# Recognizing the delta subunit of staphylococcal DNA polymerase III

The target is a sequence from the delta subunit of Staphylococcus DNA polymerase III, possibly a single domain of it.

Target sequence: NRSLEHNLFLLTEYIQKNNKVKAIQLVKDLIAMKEEPIKLLALITSNYRLFYQSKILSQKGYSGQQIAKTINVHPYRVKLALNQARHYHLESLLNIIDSCAETDYKLKSSYMDKQLILELFILSL

Starting minibinder, 63 residues: NPFFPFTEEEVREAWLESVDAFLNDPDEIPYSDPEDRENMKEILIDAADFFGDEATKEAVEAA

Backbone model:
């Protein structure tokens, strides 16, 4: 039984590896375990923002420790973020973050099933 | 809060879960990718100093 932090780590890994079957199944499992779709999206968004912030500072020459201090995030989380961010261009991360914002709006304003909205978002990445 | 959006306990717990996967499920993502696996080993070892867990550090180093 995995912690929420570890589940979010795996979710972003499955998305990065284009394993959408496992990404969707993980979302389904989390919602079945009573996680709220709006909360899950907020956590997903937080991870992608961390990837972006960490990557842009790394490209400017900041060490992991300097990044951690600059954005007030624990060094362990920064190192995880940098390892996953290796697989993205900065523009791709910005596009994902934009999609997160659009999905957040949909979850808060649409009559559609919230789980379906979140799953369609995952498929679009 | 440098652990936001999680608690320190949640991050420590996630670290230990990642250690368990590294040691016991080497074919699982991200550990099936050799470069990601090597990077993760170093990350997991470095975190042990922060969490003050020498036994876990030694276990990861030996793997």
């Amino acid at each position: 039984n995995r912690s929420l932090e570890h589940n979010l780590f795996l979710l972003t890994e499955y998305i990065q590896k284009n394993n959408k079957v496992k990404a969707i199944q993980l979302v389904k499992d989390l919602i079945a375990m009573k996680e709220e779709p709006i909360k899950l999206l907020a956590l997903i968004t937080s991870n992608y923002r961390l990837f972006y912030q960490s990557k842009i500072l790394s490209q400017k020459g900041y060490s992991g420790q300097q990044i951690a201090k600059t954005i007030n995030v624990h060094p362990y989380r920064v190192k995880l973020a940098l390892n996953q961010a290796r697989h993205y261009h900065l523009e791709s991360l910005l596009n994902i973050i934009d999609s997160c914002a659009e999905t957040d709006y949909k979850l808060k304003s649409s009559y559609m099933d919230k789980q379906l909205i979140l799953e369609l978002f995952i498929l679009s990445l | 809060n440098p652990f936001f959006p999680f608690t320190e306990e949640e991050v420590r717990e996630a670290w230990l879960e990642s250690v368990d996967a590294f040691l016991n499920d080497p074919d699982e993502i991200p550990y099936s990718d050799p470069e990601d696996r090597e990077n993760m080993k170093e990350i997991l070892i470095d975190a042990a100093d922060f969490f003050g867990d020498e036994a876990t550090k030694e276990a990861v180093e030996a793997a």

The site is largely helical, running from the target's N-terminal residues, including R2, H6 and E13, to the stretch between H74 and R86. All structures and effects described here come from a computed model and are plausible but untested predictions. Each variant is compared with the baseline, the best design up to that point.

## 1. I29V, P30T and D46Y

In a binder loop, I29 grazes target L10 and P30 rests on target E13, while D46 in helix 2 pairs with target K79. With I29V, P30T and D46Y applied, binding is presumably much reduced. No reliable placement emerges, perhaps because an ion pair and a loop-stiffening proline disappear together.

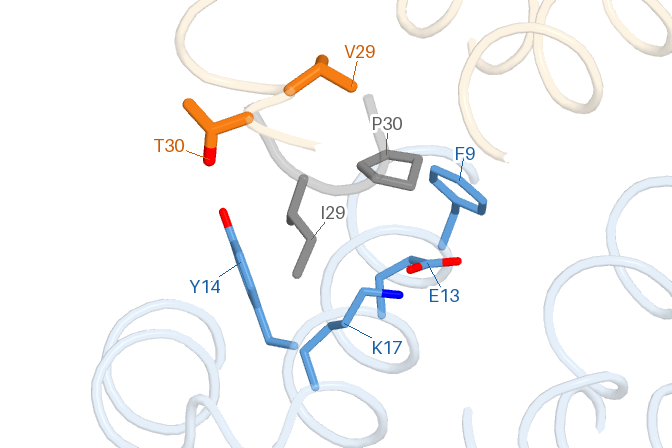
P30T and I29V near target F9, E13, Y14 and K17, with old side chains gray, new ones orange and target residues blue. Throughout, dashed lines are the polar contacts of just the one model drawn; the text counts only contacts that most of the models share.

## 2. E17A and P30V

Binder E17, in helix 1, lies against target R2, S3 and H6 and hydrogen-bonds to S3; binder P30 meets target E13. The E17A/P30V form is predicted to perform far worse than the baseline. The binder shifts, its A17 makes no lasting contact, and its V30 only brushes target K17. Alanine cannot replace the carboxylate's hydrogen bonds, which may loosen this end of the interface.

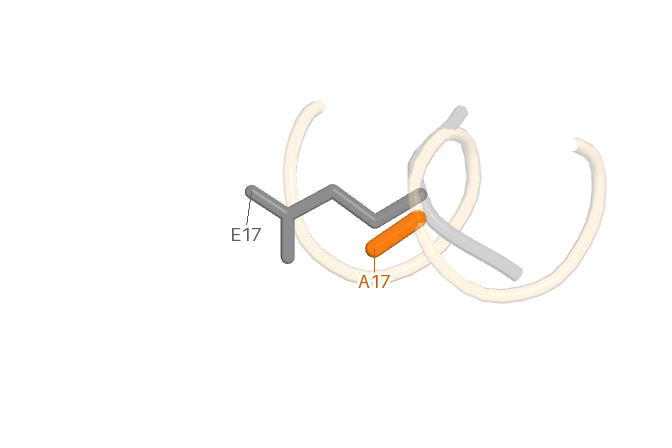
E17A, with no target residue near enough to be drawn.

## 3. N39H and L44F

On helix 2, binder N39 hydrogen-bonds to target N83, and binder L44 skims target Y76. The N39H/L44F variant probably binds far worse. Its position becomes uncertain, possibly because the two larger rings crowd the helix's contact face.

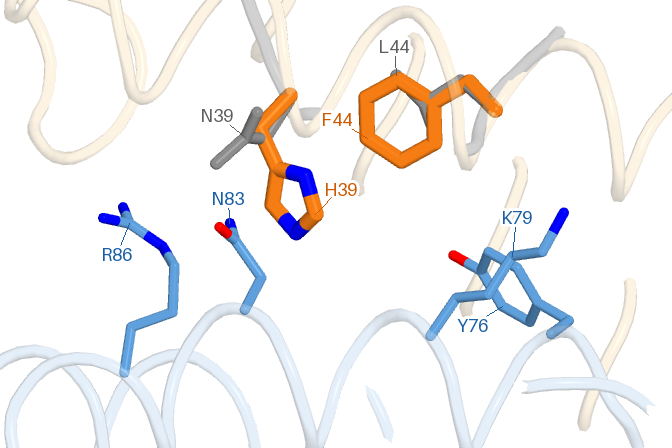
N39H and L44F near target Y76, K79, N83 and R86.

## 4. F3Y, P5A and I43F

In the binder's N-terminal loop, F3 touches target H74 and P5 touches target L43 and S46. Binder I43, in helix 2, nestles among target Y76, K79, L80 and N83. What F3Y, P5A and I43F produce in the model is much weaker binding. The binder docks differently, with its F43 against target I24, L116, L120 and their neighbors. The original niche may be too tight for phenylalanine.

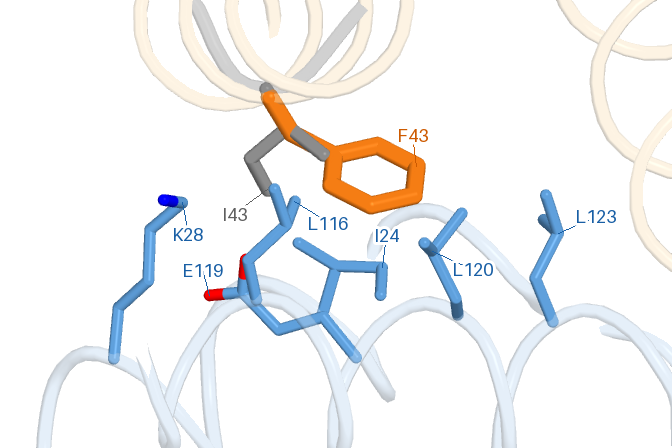
I43F with target I24, L116, E119, L120 and L123.

## 5. P5G and S18T

Binder P5 lies on target L43 and S46, and binder S18, in helix 1, hydrogen-bonds to target H6. P5G with S18T leaves the predicted hold on the target tighter, and this variant becomes the baseline.

Neither new residue contributes much directly: G5 has no persistent partner, and T18 lightly touches target H6 and Y76. Elsewhere, binder P2 releases target V73 and H74, binder V11 and F51 close on H74, and binder L44 settles against target Y76. A more flexible loop may let the helices seat better, though the two replacements cannot be separated.

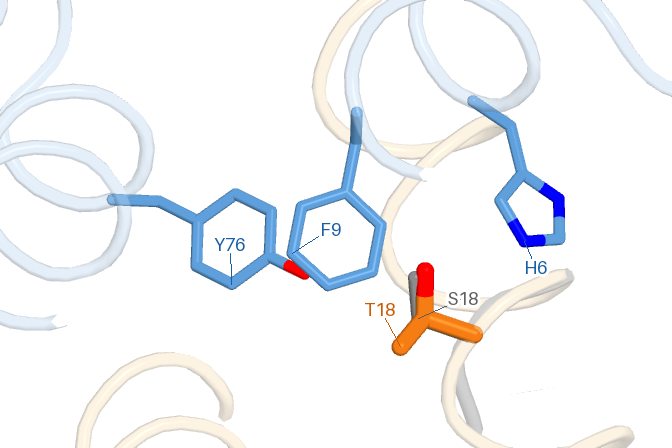
S18T near target H6, F9 and Y76.

## 6. P2Y, E8D and E35Y

Binder P2 now has no regular partner, binder E8 in helix 1 grazes target H74, and binder E35 in helix 2 pairs with target R86. With P2Y, E8D and E35Y applied, binding is presumably greatly weakened. The model finds no dependable arrangement, and removing a negative charge beside the arginine is one possible cause.

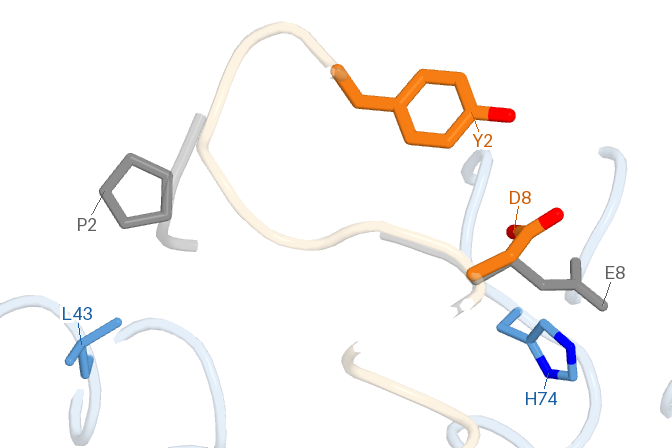
E8D and P2Y near target L43 and H74.

## 7. E17A, E35N and L44Y

Binder E17 hydrogen-bonds to target S3 and H6, binder E35 pairs with target R86, and binder L44 leans on target Y76. The E17A/E35N/L44Y form is expected to perform far below the baseline. Docking is unresolved, plausibly because polar anchors go at both ends of the site while the middle gains bulk.

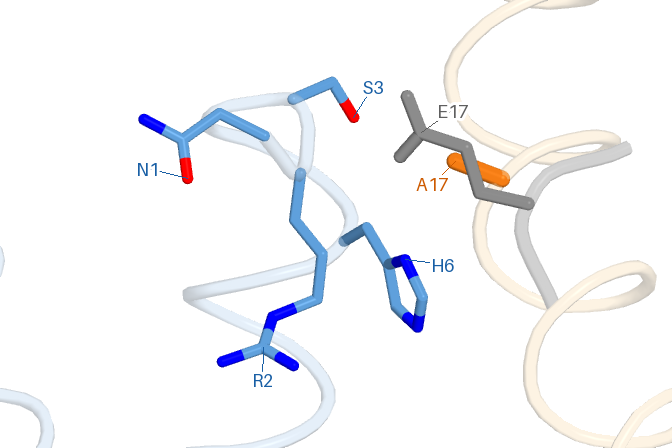
E17A near target N1, R2, S3 and H6.

## 8. F6K and E28D

Both positions lie in binder loops. F6 rests against target E5 and R77, while E28 pairs with target R2 and also contacts L10 and Y14. The F6K/E28D variant probably binds much worse. The binder relocates, with its K6 hydrogen-bonding to the backbone of target S124 and its D28 unengaged. Lysine may be unwelcome beside R77, and aspartate may be too short for glutamate's contacts.

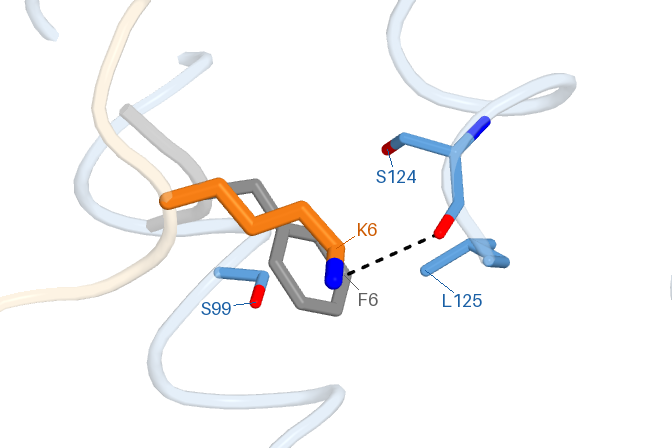
F6K with target S99, S124 and L125.

## 9. E38A, N39D and F50Y

Along binder helix 2, E38 has no lasting partner, N39 hydrogen-bonds to target N83, and F50 covers target H74, P75, Y76 and K79. What E38A, N39D and F50Y produce is tighter predicted binding, and all three join the baseline.

Binder D39 forms a salt bridge with target R86, Y50 keeps the contacts with target H74 and P75, and A38 remains unengaged. Binder E28 switches from target R2 to K22, and binder I29 reaches target Y14 and N19. Aspartate adds a complementary charge without adding bulk, a plausible source of the gain, although it is not tested alone.

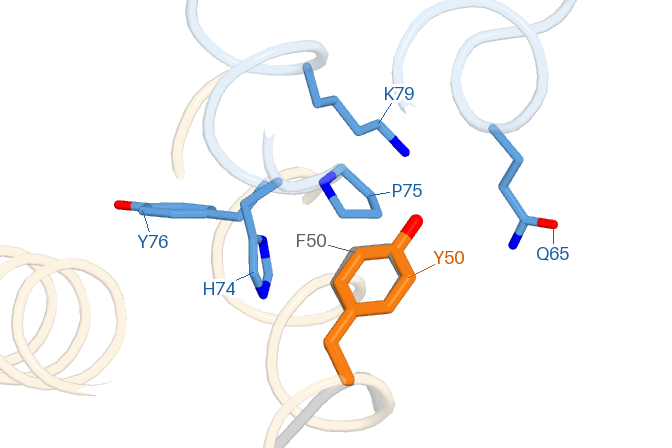
F50Y near target Q65, H74, P75, Y76 and K79.

## 10. F3L and D33G

Binder F3 makes a backbone hydrogen bond to target R77, and binder loop residue D33 pairs with target K17. F3L with D33G leaves the modelled hold far looser. No trustworthy complex forms. Glycine removes a charge and frees the loop, either of which could matter; leucine could in principle keep the backbone bond.

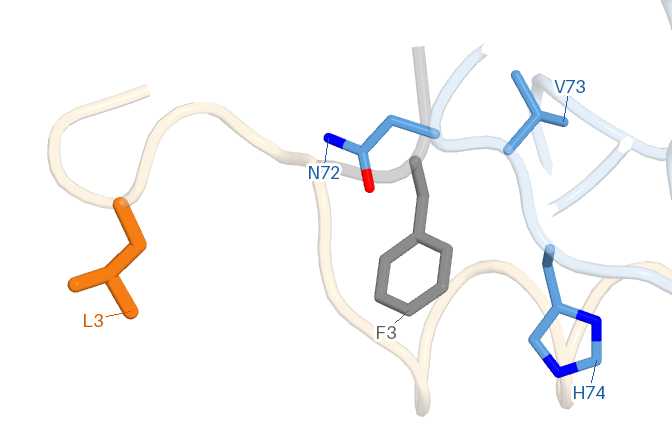
F3L near target N72, V73 and H74.

## 11. V11R and F51I

Binder V11, in helix 1, sits against target H74 and R77, and binder F51, in helix 2, also touches H74. With V11R and F51I applied, binding is presumably sharply reduced. The binder finds no clear seat. Arginine may be both too long and wrongly charged for a place beside R77.

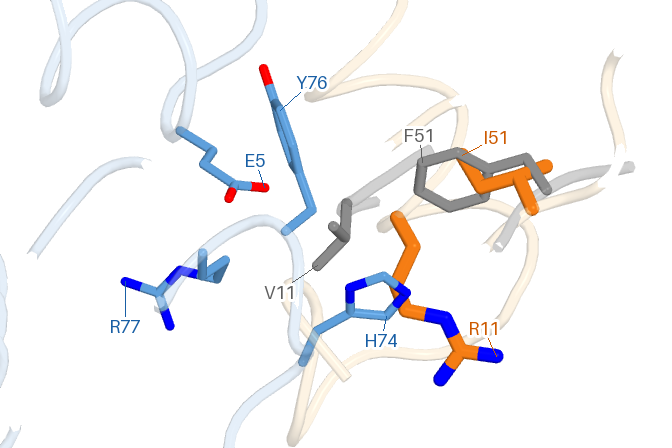
V11R and F51I near target E5, H74, Y76 and R77.

## 12. F3A, F4Y and P30H

Binder F3 and F4 both make backbone hydrogen bonds to target R77, and F4 also contacts target S46 and V73. Binder P30 lies on target F9 and E13. The F3A/F4Y/P30H form is predicted to perform far worse than the baseline. Both backbone bonds vanish, binder H30 keeps only target E13, and binder I43 loses target L80. The side chains may be needed to hold the loops in shape.

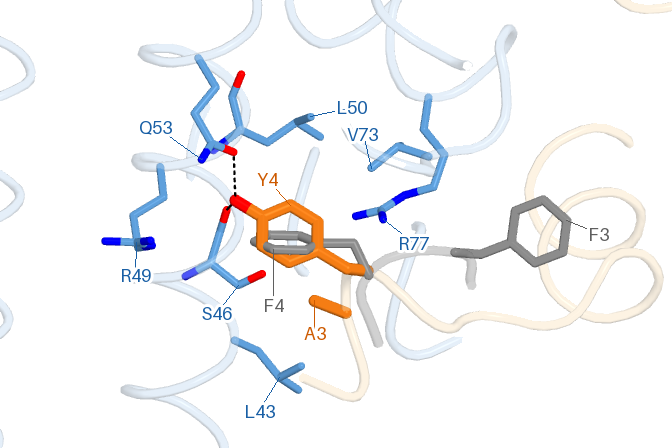
F4Y and F3A near target L43, S46, V73 and R77.

## 13. L44R and A47W

Binder L44 and A47, a turn apart on helix 2, both meet target Y76. The L44R/A47W variant probably binds far worse. No convincing placement remains, suggesting that this close approach to the tyrosine leaves little room for large side chains.

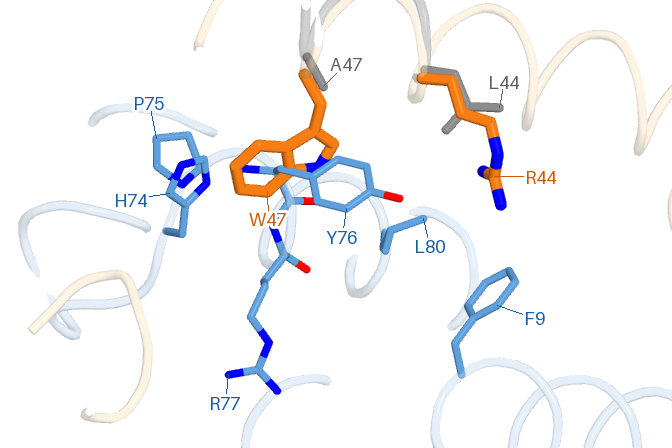
A47W and L44R near target H74, Y76, R77 and L80.

## 14. A14E, M40Q and Y50F

Binder A14, in helix 1, touches target E5. On binder helix 2, M40 spans target F9 and L80, and Y50 meets target H74 and P75. What A14E, M40Q and Y50F produce in the model is weaker binding.

Binder F50 regains target Y76 and K79, but Q40 only skims its neighbors, and the salt bridge from binder D36 to target R86 is lost. Binder E14 stays against target E5. Like charges there, and a polar amide on a hydrophobic patch, could both contribute.

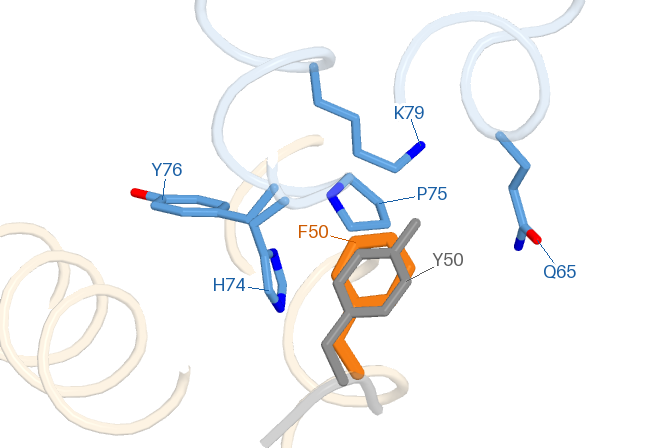
Y50F near target Q65, H74, P75, Y76 and K79.

## 15. E10R and D39Q

Binder E10, in helix 1, brushes target E5, and binder D39 pairs with target R86. E10R with D39Q leaves the predicted hold much looser. The binder moves to another arrangement, its R10 hydrogen-bonding to the backbone of target S124 and its Q39 to target Q25. Lost charge may contribute, but neutral asparagine earlier served at position 39, so glutamine's length or the new arginine may also matter.

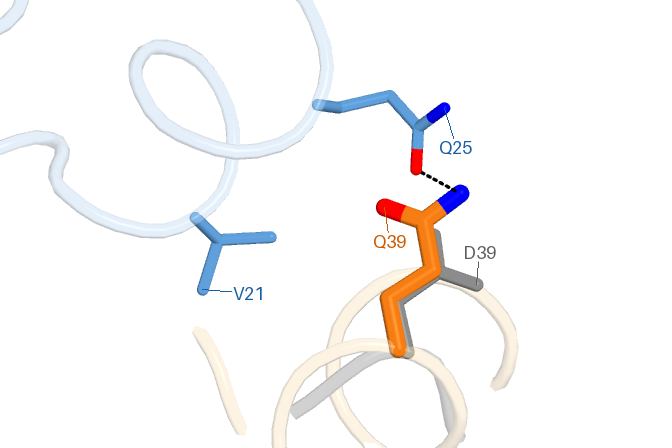
D39Q with target V21 and Q25.

## 16. F6V and V11I

Binder F6 contacts target E5, L8 and R77, and binder V11 contacts target H74 and R77. With F6V and V11I applied, binding is presumably much diminished, and the docking is uncertain. Both positions stay hydrophobic, which points to shape: valine may underfill one space while isoleucine overfills the other.

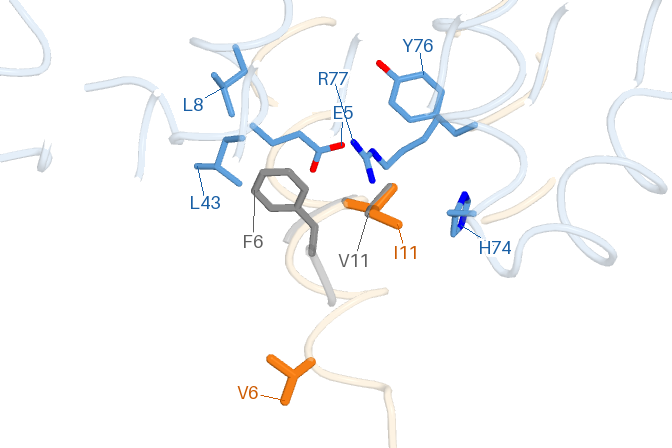
V11I and F6V near target E5, L8, H74 and R77.

## 17. F3L and V11L

Binder F3 bonds to target R77 through its backbone, and binder V11 rests against that arginine and target H74. The F3L/V11L form is expected to perform far below the baseline. No firm placement appears, and the contacts do not reveal which leucine is responsible. Every enlargement tried at position 11 accompanies a large loss, consistent with a tight space.

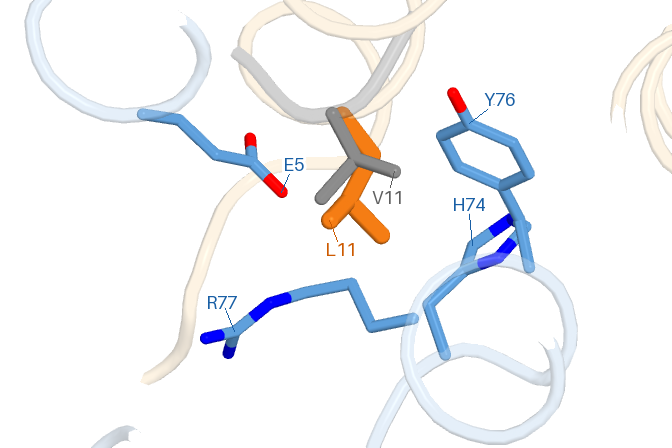
V11L near target E5, H74, Y76 and R77.

## What the predictions favor

The best design is variant 9, carrying P5G, S18T, E38A, N39D and F50Y. It is predicted to bind far better than the start, with a confidently modelled interface.

Final sequence: NPFFGFTEEEVREAWLETVDAFLNDPDEIPYSDPEDRADMKEILIDAADYFGDEATKEAVEAA

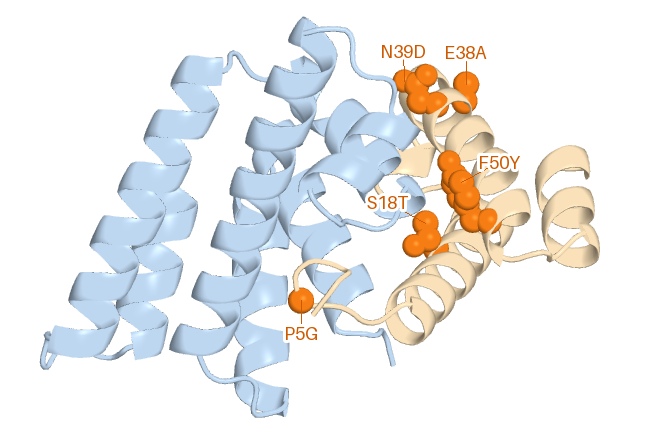
The final complex, with the target pale blue, the binder pale orange and side chains that differ from the start as orange spheres.

Because replacements always come in groups, single-position preferences are inferences. The predictions favor a closely fitted nonpolar center around target H74, Y76, R77 and L80. The binder supplies it with compact V11 and A47, medium-sized M40, I43 and L44, and aromatic W15, Y50 and F51. Phenylalanines at binder positions 3, 4 and 6 line the loop beside target R77, where glycine is accommodated at position 5.

Around this center, the target appears to want carboxylates. Binder E17 serves target S3 and H6, E28 serves K22, D33 and D36 serve K17, D36 and D39 serve R86, and D46 serves K79.

The changes to avoid, on these predictions, are extra bulk at binder positions 11, 43, 44 and 47, positive charge near target R77, removal of the peripheral acids, and replacement of binder P30 or the N-terminal phenylalanines.